# Substitutions in an antibody Fv against a cyclophilin TM1367-like protein

The target was a bacterial cyclophilin TM1367-like domain-containing protein: MRKIVIRAGGVSIRAKLLDTPTAERIWAALPIEAAARTWGEEVYFDAPVSSAAEPDARVVVKPGDIAFWPDGDAIAIGFGPTPLSRTRGEIRLAGPSNVWAKALDDVRQLKCVHPGVAISIQEDG

The starting Fv had a heavy chain (HC) and a light chain (LC), each numbered sequentially: VH: QVQLVQSGAEVKKPGASVKVSCKAFGYTFDEHRVHWVRQAPGQGLEWVGWIFPMLDKTKYAQKFQGRVTMTRDTSISTAYMELSRLRSDDTAVYYCARLNEERMYKMLKVWGQGTMVTVSS VL: DIQMTQSPSSVSASVGDRVTIACRASQDILKYLNWYQQRPGKAPQLLIYAASTLQSGVPSRFSGSGSGTDFTLTINSLQPEDFATYYCQQMYSAYSTFGGGTKLEIK

Modelled complex:
């Protein structure tokens, strides 16, 4: 199982990759560097990859899901409500997105991340 | 009543720029992408791009990269499309349309009335 | 870019006829295909999304089928108001594209 570390300022989130086309493309593009943006309780950033929406793409995700939004070419990590969320417990992304990795650490740590904070994604190990 | 109302017709000389507006009514403007589609006289529909107002994120058809800029003013629920370095073959009706989503499916359900842009010397 | 090829470019038919319009994608787009009707001087109107799902208010004589690369729009029992141009559109990619259109003329 392939693993990565996502760093956002002083926060590190380990994750395991799923076996999906999106995960393959992101893995091949590592290491990735980006600048954080925030959107409610979500950190997102541009990724240097493109992928089509997968058959199981979804708008609502769970804590720990690490998604890629194909329409925006962006990685999104939701940890709570976004401006589009319909209920307090819902993590609703900007559009249908491919979940490509699962966090091994608590993604609520990302709450302290501000726009412009440096992001890096590297292989773990 | 979801509605999109566009600015009026424009006549421009080659080399100029045009900025078409699209004002939204009856929904939360910044929550839905706005697409722009044009149609030259007697020709088919041509996709220009979209903007997601909430994120200020855009995607443009390759043909228009470097010449088109899509912006918005969320305080007045208005999207804009600016096309620069106009040529005679940019003469077209320009439509805005709001993206609707049903689960993973996307469609353009509500359209503006269109804005005729004429480019002639 | 995903290219969308419509055929025929025009068709003449009589009221009551069955008309079929084809749309072919240059790559697999699953069911992310829409159909629009455009009357002269008017904005396009959505007929079908997700290849086969009829938009609310659209008459049941319209139907869509297909997946992958080959799609069809069928009008059963053509009516005078169906005289229009029809466009397919893929929304599989972040970069949408339309077919070239099919003009339906009444004999």
């Amino acid at each position: 199982m392939r693993k990565i570390v996502i760093r956002a300022g002083g926060v590190s989130i380990r994750a395991k990759l799923l076996d999906t086309p999106t995960a393959e493309r992101i893995w091949a593009a590592l290491p990735i560097e980006a600048a954080a943006r925030t959107w409610g309780e979500e950190v997102y950033f541009d990724a240097p990859v493109s992928s089509a929406a997968e058959p199981d793409a979804r708008v609502v995700v769970k804590p720990g899901d690490i998604a890629f939004w194909p329409d925006g070419d962006a990685i999104a990590i939701g940890f709570g409500p976004t401006p589009l969320s319909r209920t307090r417990g819902e993590i609703r992304l900007a559009g249908p997105s491919n979940v490509w990795a699962k966090a091994l650490d608590d993604v609520r740590q990302l709450k302290c991340v501000h726009p412009g904070v440096a992001i890096s994604i590297q292989e773990d190990g | 009543q979801v509605q999109l109302v566009q600015s009026g017709a424009e006549v421009k000389k080659p080399g100029a720029s045009v900025k078409v507006s699209c004002k939204a009514f009856g929904y939360t403007f910044d929550e839905h992408r706005v697409h722009w589609v044009r149609q030259a006289p007697g020709q088919g529909l041509e996709w220009v791009g979209w903007i997601f107002p909430m994120l200020d994120k855009t995607k443009y058809a390759q043909k228009f990269q470097g010449r088109v800029t899509m912006t918005r003013d969320t305080s007045i629920s208005t999207a804009y499309m600016e096309l620069s370095r106009l040529r005679s073959d940019d003469t077209a009706v320009y439509y805005c349309a709001r993206l609707n989503e049903e689960r993973m499916y996307k469609m353009l359900k509500v359209w503006g009335q269109g804005t005729m842009v004429t480019v002639s010397s | 870019d995903i290219q969308m090829t419509q055929s025929p470019s025009s068709v003449s038919a009589s009221v009551g006829d069955r008309v079929t319009i084809a749309c072919r994608a240059s790559q697999d787009i699953l069911k992310y295909l829409n159909w629009y009707q455009q009357r002269p001087g008017k904005a396009p109107q959505l007929l079908i999304y997700a290849a086969s799902t009829l938009q609310s208010g659209v008459p049941s004589r319209f139907s869509g089928s297909g997946s992958g690369t080959d799609f069809t729009l069928t009008i059963n029992s053509l009516q005078p108001e169906d005289f229009a141009t029809y466009y397919c559109q893929q929304m599989y990619s972040a970069y949408s594209t339309f077919g070239g259109g099919t003009k339906l003329e009444i004999k």

All structures and changes in binding were computed with a structure prediction model, and none was measured in the laboratory.

1. Changing LC leucine 33 to phenylalanine, in CDR-L1, was predicted to be neutral. The model could not place the Fv on the target with confidence either before or after the substitution, so there were no contacts to compare. The starting design remained the incumbent, the best design so far and the basis for the next step.

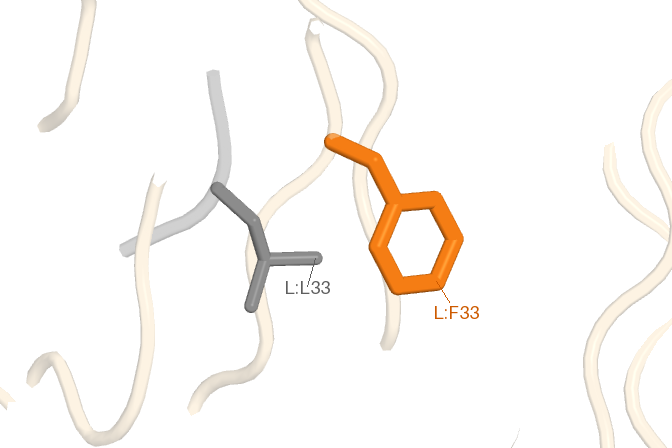
LC leucine 33 to phenylalanine, with the old side chain gray and the new one orange; target residues, blue in close-ups, are too distant to appear here. Each close-up shows one of several predicted models, with close polar atoms joined by dashes; the description keeps to bonds found in a majority of the models.

2. HC glutamate 101 to isoleucine (CDR-H3) and LC serine 93 to glutamate (CDR-L3) were together strongly favored by the calculation. A confident complex emerged, in which HC Ile101 lay against target Pro96 and LC Glu93 only grazed target Asp71. A nonpolar side chain plausibly suited the proline ring, although this step did not separate the two effects. Both substitutions were carried forward.

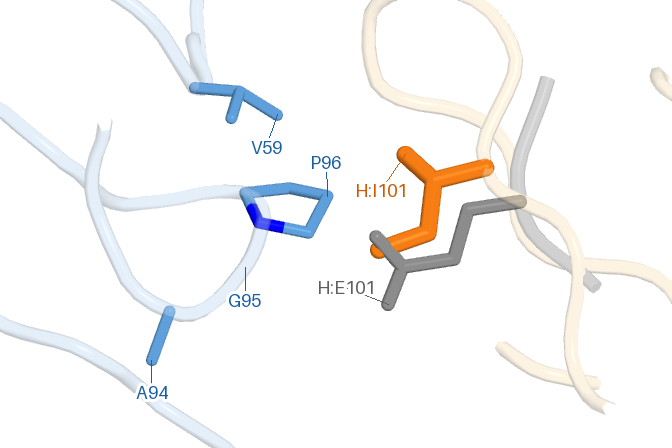
HC glutamate 101 to isoleucine, with target Val59, Ala94, Gly95 and Pro96.

3. With HC methionine 104 to valine, in CDR-H3, predicted affinity was higher. Methionine had rested on target Pro96, whereas valine met target Ala53. Elsewhere, HC Lys57 gained a salt bridge to target Asp46 and contact with target Trp69, while LC Ala94 lost a backbone hydrogen bond to target Asp71. The shorter side chain may have let the HC settle more favorably. This variant became the incumbent.

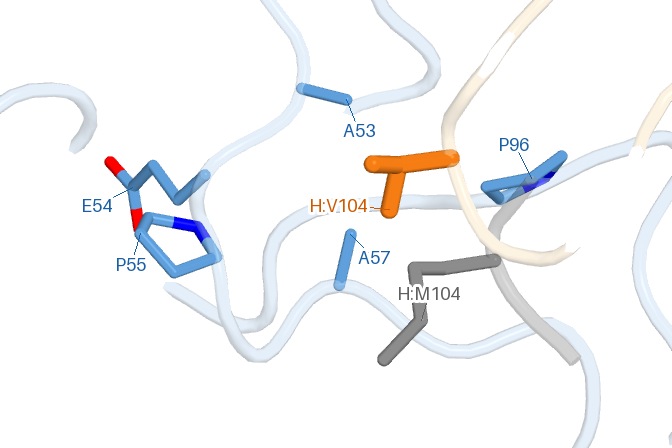
HC methionine 104 to valine, with target Ala53, Pro55 and Pro96.

4. The combination of HC lysine 59 to histidine (CDR-H2) and HC arginine 103 to leucine (CDR-H3) was inferior by the score. HC Lys59 had formed a salt bridge with target Asp73, but histidine merely brushed target Asp71. Leucine could not replace the arginine's hydrogen bond to the backbone of target Pro55. Either loss could have contributed, and neither substitution was kept.

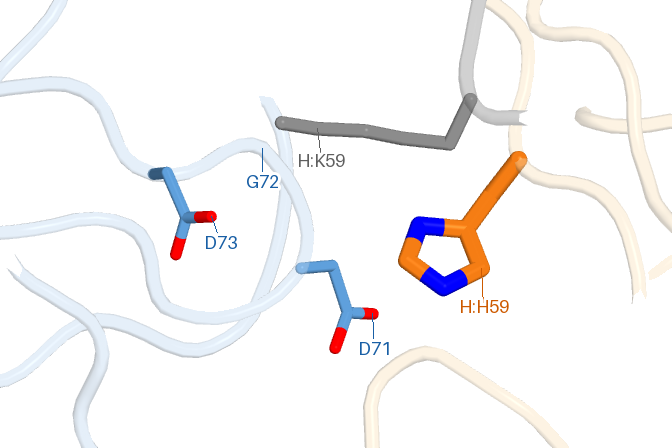
HC lysine 59 to histidine, with target Asp71, Gly72 and Asp73.

5. HC phenylalanine 52 to methionine and HC lysine 57 to serine, both in CDR-H2, were jointly predicted to be highly deleterious. The phenylalanine had contacted target Trp69 and Ala94, and the lysine had paired with target Asp46 and hydrogen-bonded to the backbone of target Gly72. With both the ring and the charge removed, the model found no reliable binding arrangement. The incumbent stood.

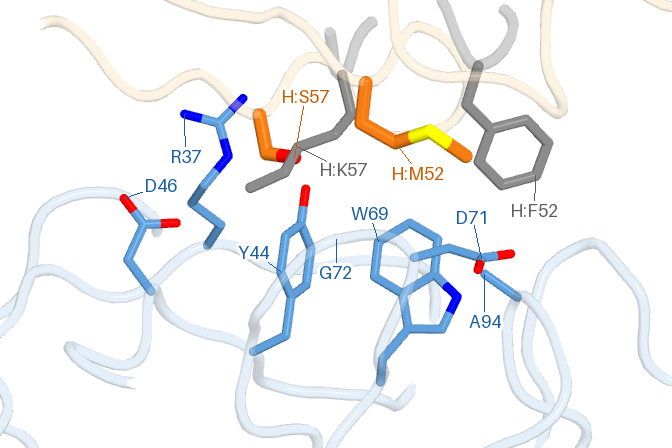
HC phenylalanine 52 to methionine and lysine 57 to serine, with target Asp46, Trp69, Gly72 and Ala94.

6. The calculation disfavored HC methionine 54 to tyrosine, in CDR-H2. Tyrosine preserved the contact with target Trp39 but exchanged target Leu84 for Pro83. Farther away, HC Arg103 lost its hydrogen bond to target Pro55, suggesting that the rigid ring shifted the Fv where flexible methionine had fitted. Methionine was retained.

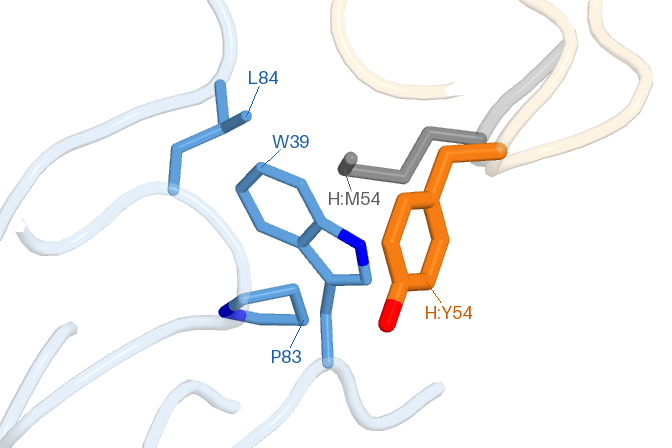
HC methionine 54 to tyrosine, with target Trp39, Pro83 and Leu84.

7. HC lysine 59 to tyrosine was expected to hurt binding greatly. The salt bridge to target Asp73 gave way to a marginal contact with target Asp71, and nearby HC Lys57 lost its pairing with target Asp46. An uncharged ring appeared to be a poor partner for this acidic patch, and the variant was discarded.

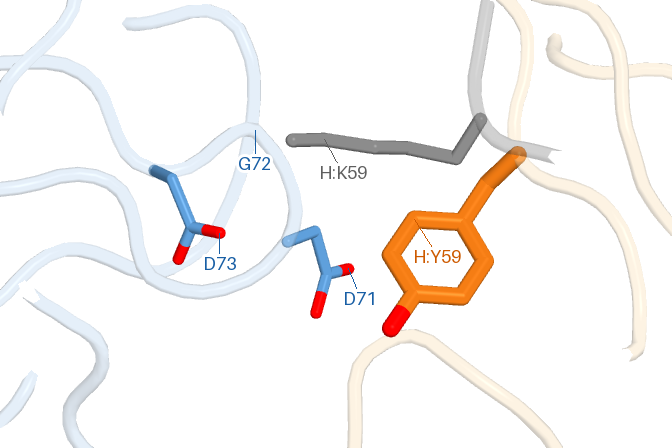
HC lysine 59 to tyrosine, with target Asp71, Gly72 and Asp73.

8. Changing HC arginine 33 to tryptophan, in CDR-H1, lowered predicted affinity. Tryptophan still lay against target Asp71 and also reached target Trp69, but it could not reproduce the arginine's salt bridge to that aspartate. The added aromatic contact seemed to be worth less than the charge pair, so arginine stayed.

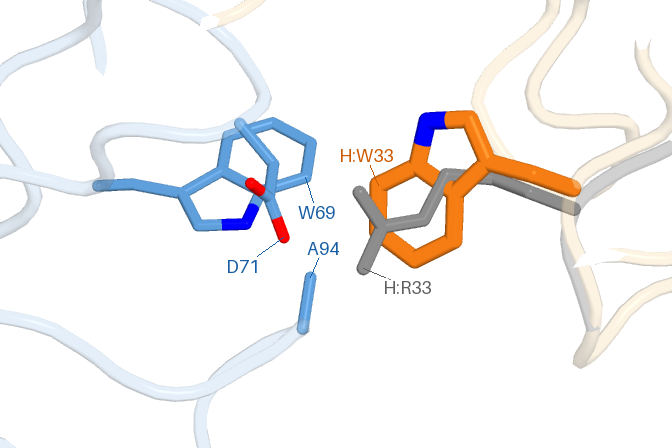
HC arginine 33 to tryptophan, with target Trp69, Asp71 and Ala94.

9. HC phenylalanine 52 to isoleucine, combined with HC arginine 103 to tryptophan, was far inferior by the score. The original residues had supplied packing against target Trp69 and Ala94 and a hydrogen bond to the backbone of target Pro55, respectively. The new complex was too uncertain to interpret, and neither substitution could be blamed alone. Both were dropped.

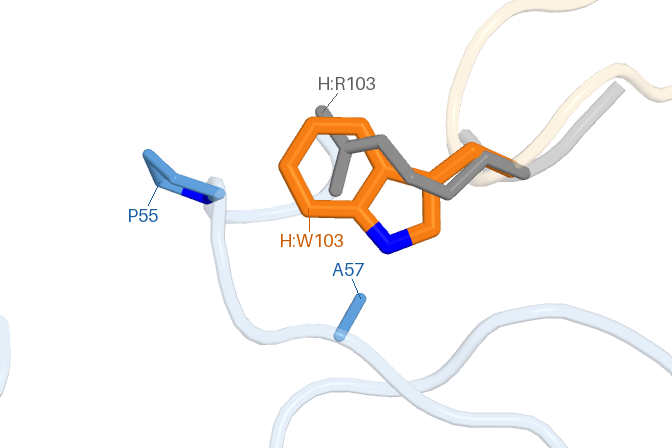
HC arginine 103 to tryptophan, with target Pro55 and Ala57.

10. HC lysine 109 to aspartate, in CDR-H3, was predicted to be beneficial. Neither residue made a consistent contact with the target, so the effect was presumably indirect, perhaps through the shape of the loop. HC Trp50 replaced HC Phe52 against target Trp69, HC Lys59 gained a hydrogen bond to the backbone of target Asp71, and HC Val104 reached target Pro96. The aspartate was carried forward.

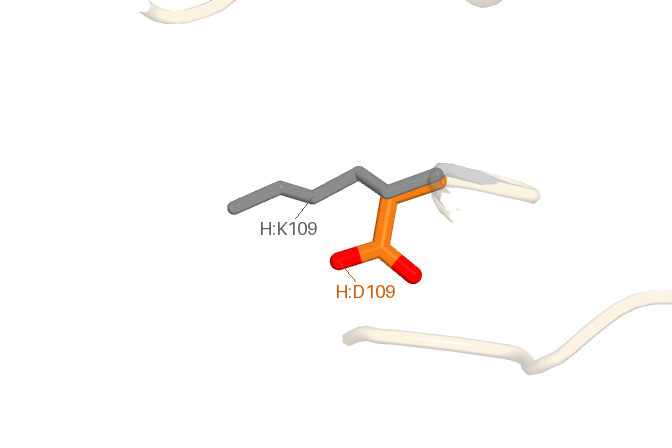
HC lysine 109 to aspartate, with the old binder superimposed on the new pose and no target residue near enough to draw.

11. With HC lysine 106 to valine, also in CDR-H3, predicted affinity was much lower. Valine maintained the contact with target Pro96 but gave up the packing and salt bridge with target Asp71. HC Lys59 also lost its hydrogen bond to that residue. The lysine's reach and charge apparently mattered, and the incumbent was unchanged.

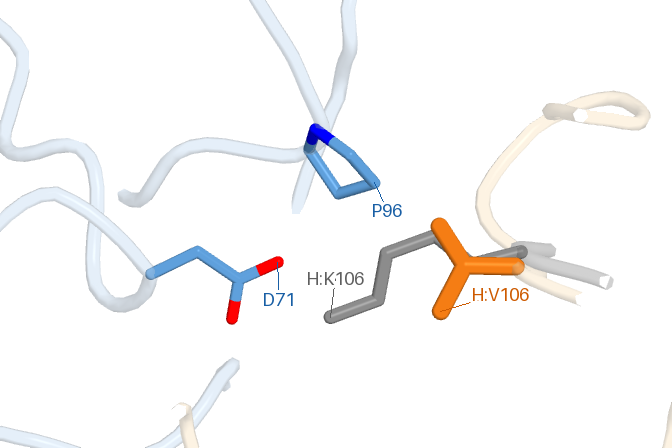
HC lysine 106 to valine, with target Asp71 and Pro96.

12. HC lysine 59 to asparagine was strongly disfavored by the calculation. The short amide scarcely reached target Asp71, forfeiting both the hydrogen bond to its backbone and the salt bridge to target Asp73. Histidine and tyrosine had likewise lost that bridge, which pointed to a need for a long, positively charged side chain. Lysine was kept.

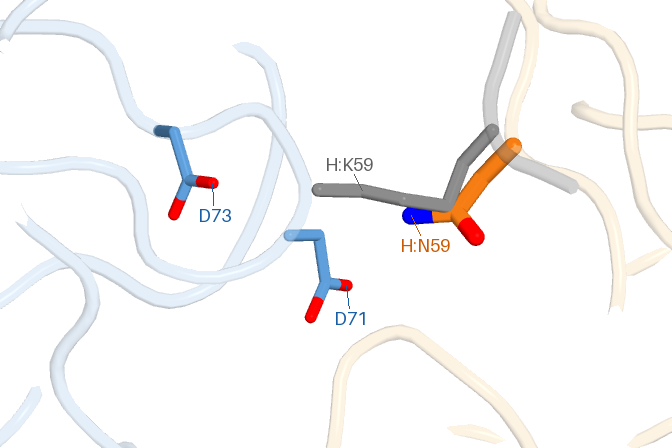
HC lysine 59 to asparagine, with target Asp71 and Asp73.

13. LC tyrosine 92 to histidine and LC glutamate 93 to serine, made together in CDR-L3, were expected to help. Tyrosine had leaned on target Ala52, whereas histidine hydrogen-bonded to the backbone of target Ala53. The restored serine, like the glutamate, only skimmed target Asp71. The gain may have come from the new bond, from removing a negative charge near that aspartate, or from both. This variant became the incumbent.

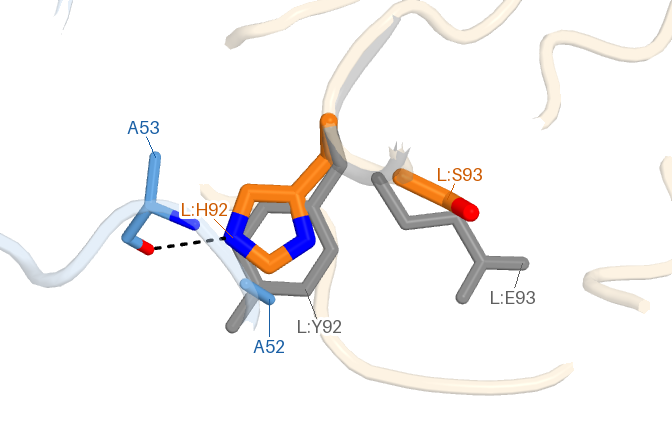
LC tyrosine 92 to histidine and glutamate 93 to serine, with target Ala52 and Ala53.

14. Pairing HC leucine 55 to glutamine (CDR-H2) with LC histidine 92 to lysine sharply lowered predicted affinity. Glutamine kept the backbone hydrogen bond to target Arg37 and the contacts with target Trp39 and Tyr44, but lost target Trp69. Lysine lacked the histidine's bond to target Ala53. Both that loss and a polar amide among aromatic rings could have been costly, and the pair was rejected.

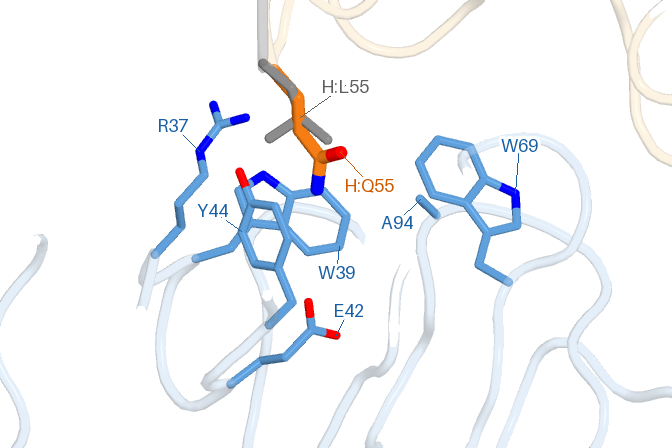
HC leucine 55 to glutamine, with target Arg37, Trp39, Tyr44 and Trp69.

15. HC isoleucine 101 to threonine was inferior by the score. Isoleucine had lightly touched target Val59, Ala94, Gly95 and Pro96, whereas the smaller, more polar threonine held no persistent contact. HC Lys57, Lys59 and Lys106 also lost interactions, so the isoleucine may have helped to seat the surrounding loops. It was retained.

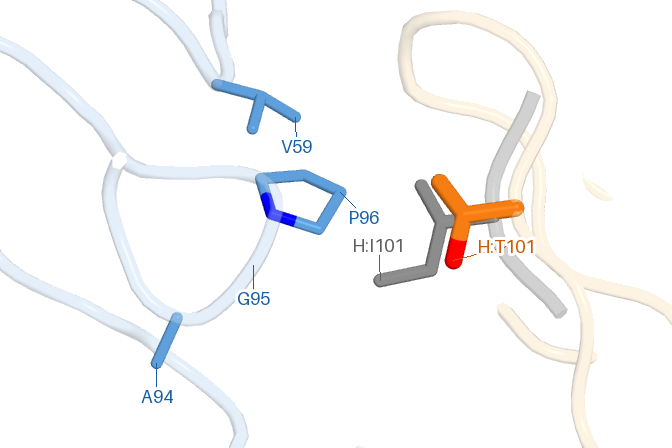
HC isoleucine 101 to threonine, with target Val59, Ala94, Gly95 and Pro96.

16. HC arginine 33 to lysine together with HC lysine 57 to asparagine was predicted to be severely deleterious. Their respective salt bridges to target Asp71 and Asp46 disappeared, and the Fv adopted a different pose, with the new residues hydrogen-bonded to the target backbone at Pro70 and Asp71. These bonds apparently did not compensate, although the individual effects were unresolved. The incumbent stood.

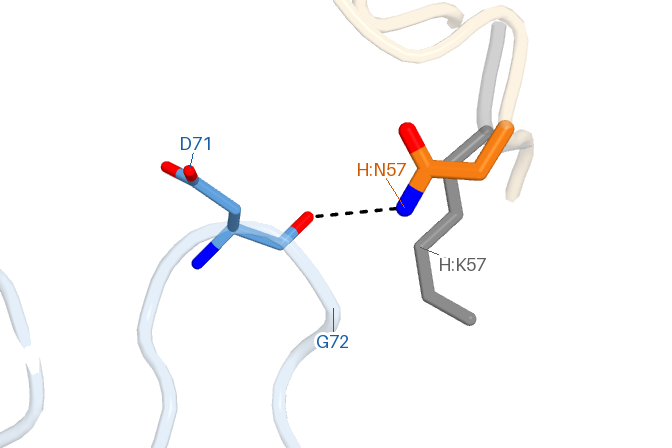
HC lysine 57 to asparagine, with target Asp71 and Gly72 and the old binder superimposed on the new pose.

The best design overall came from step 13. It differed from the start by HC Ile101, HC Val104, HC Asp109 and LC His92, had a confidently modelled interface, and was far superior by the score.

Its sequence was: VH: QVQLVQSGAEVKKPGASVKVSCKAFGYTFDEHRVHWVRQAPGQGLEWVGWIFPMLDKTKYAQKFQGRVTMTRDTSISTAYMELSRLRSDDTAVYYCARLNIERVYKMLDVWGQGTMVTVSS VL: DIQMTQSPSSVSASVGDRVTIACRASQDILKYLNWYQQRPGKAPQLLIYAASTLQSGVPSRFSGSGSGTDFTLTINSLQPEDFATYYCQQMHSAYSTFGGGTKLEIK

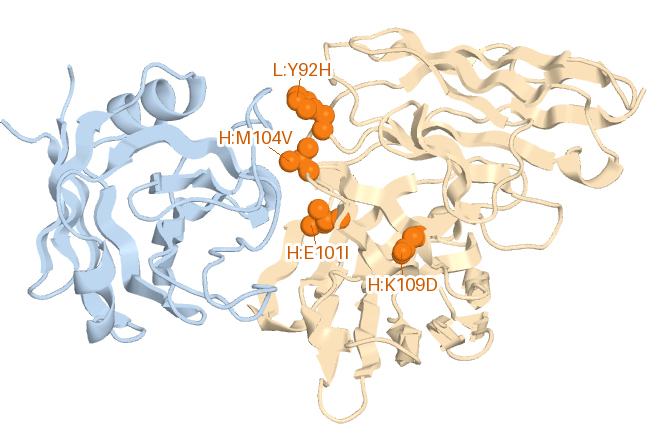
The final complex, with the target pale blue, the binder pale orange and the side chains that differ from the start as orange spheres.

Above all, the predictions favored long, positively charged side chains facing the target's aspartates: HC Arg33 and Lys106 at target Asp71, HC Lys59 at target Asp73, and HC Lys57 at target Asp46. Single substitutions supported the first three, whereas HC Lys57 was changed only alongside another residue.

Around these charges, the preferred design placed nonpolar groups against the target's rings and small side chains. HC Trp50, Met54 and Leu55 covered the aromatic surface of target Trp39, Tyr44 and Trp69, and HC Phe52 met target Ala94. Near target Pro96, the calculation preferred isoleucine to threonine at HC 101 and valine to methionine at HC 104. It also favored aspartate over lysine at HC 109, outside the contact surface, and a hydrogen-bonding LC His92 paired with LC Ser93.

The changes to avoid, by these predictions, were trading a salt bridge for aromatic bulk or a short neutral side chain, putting tyrosine at HC 54, and making the nonpolar contacts more polar. Replacing HC Phe52 also looked risky, although that evidence came only from paired substitutions.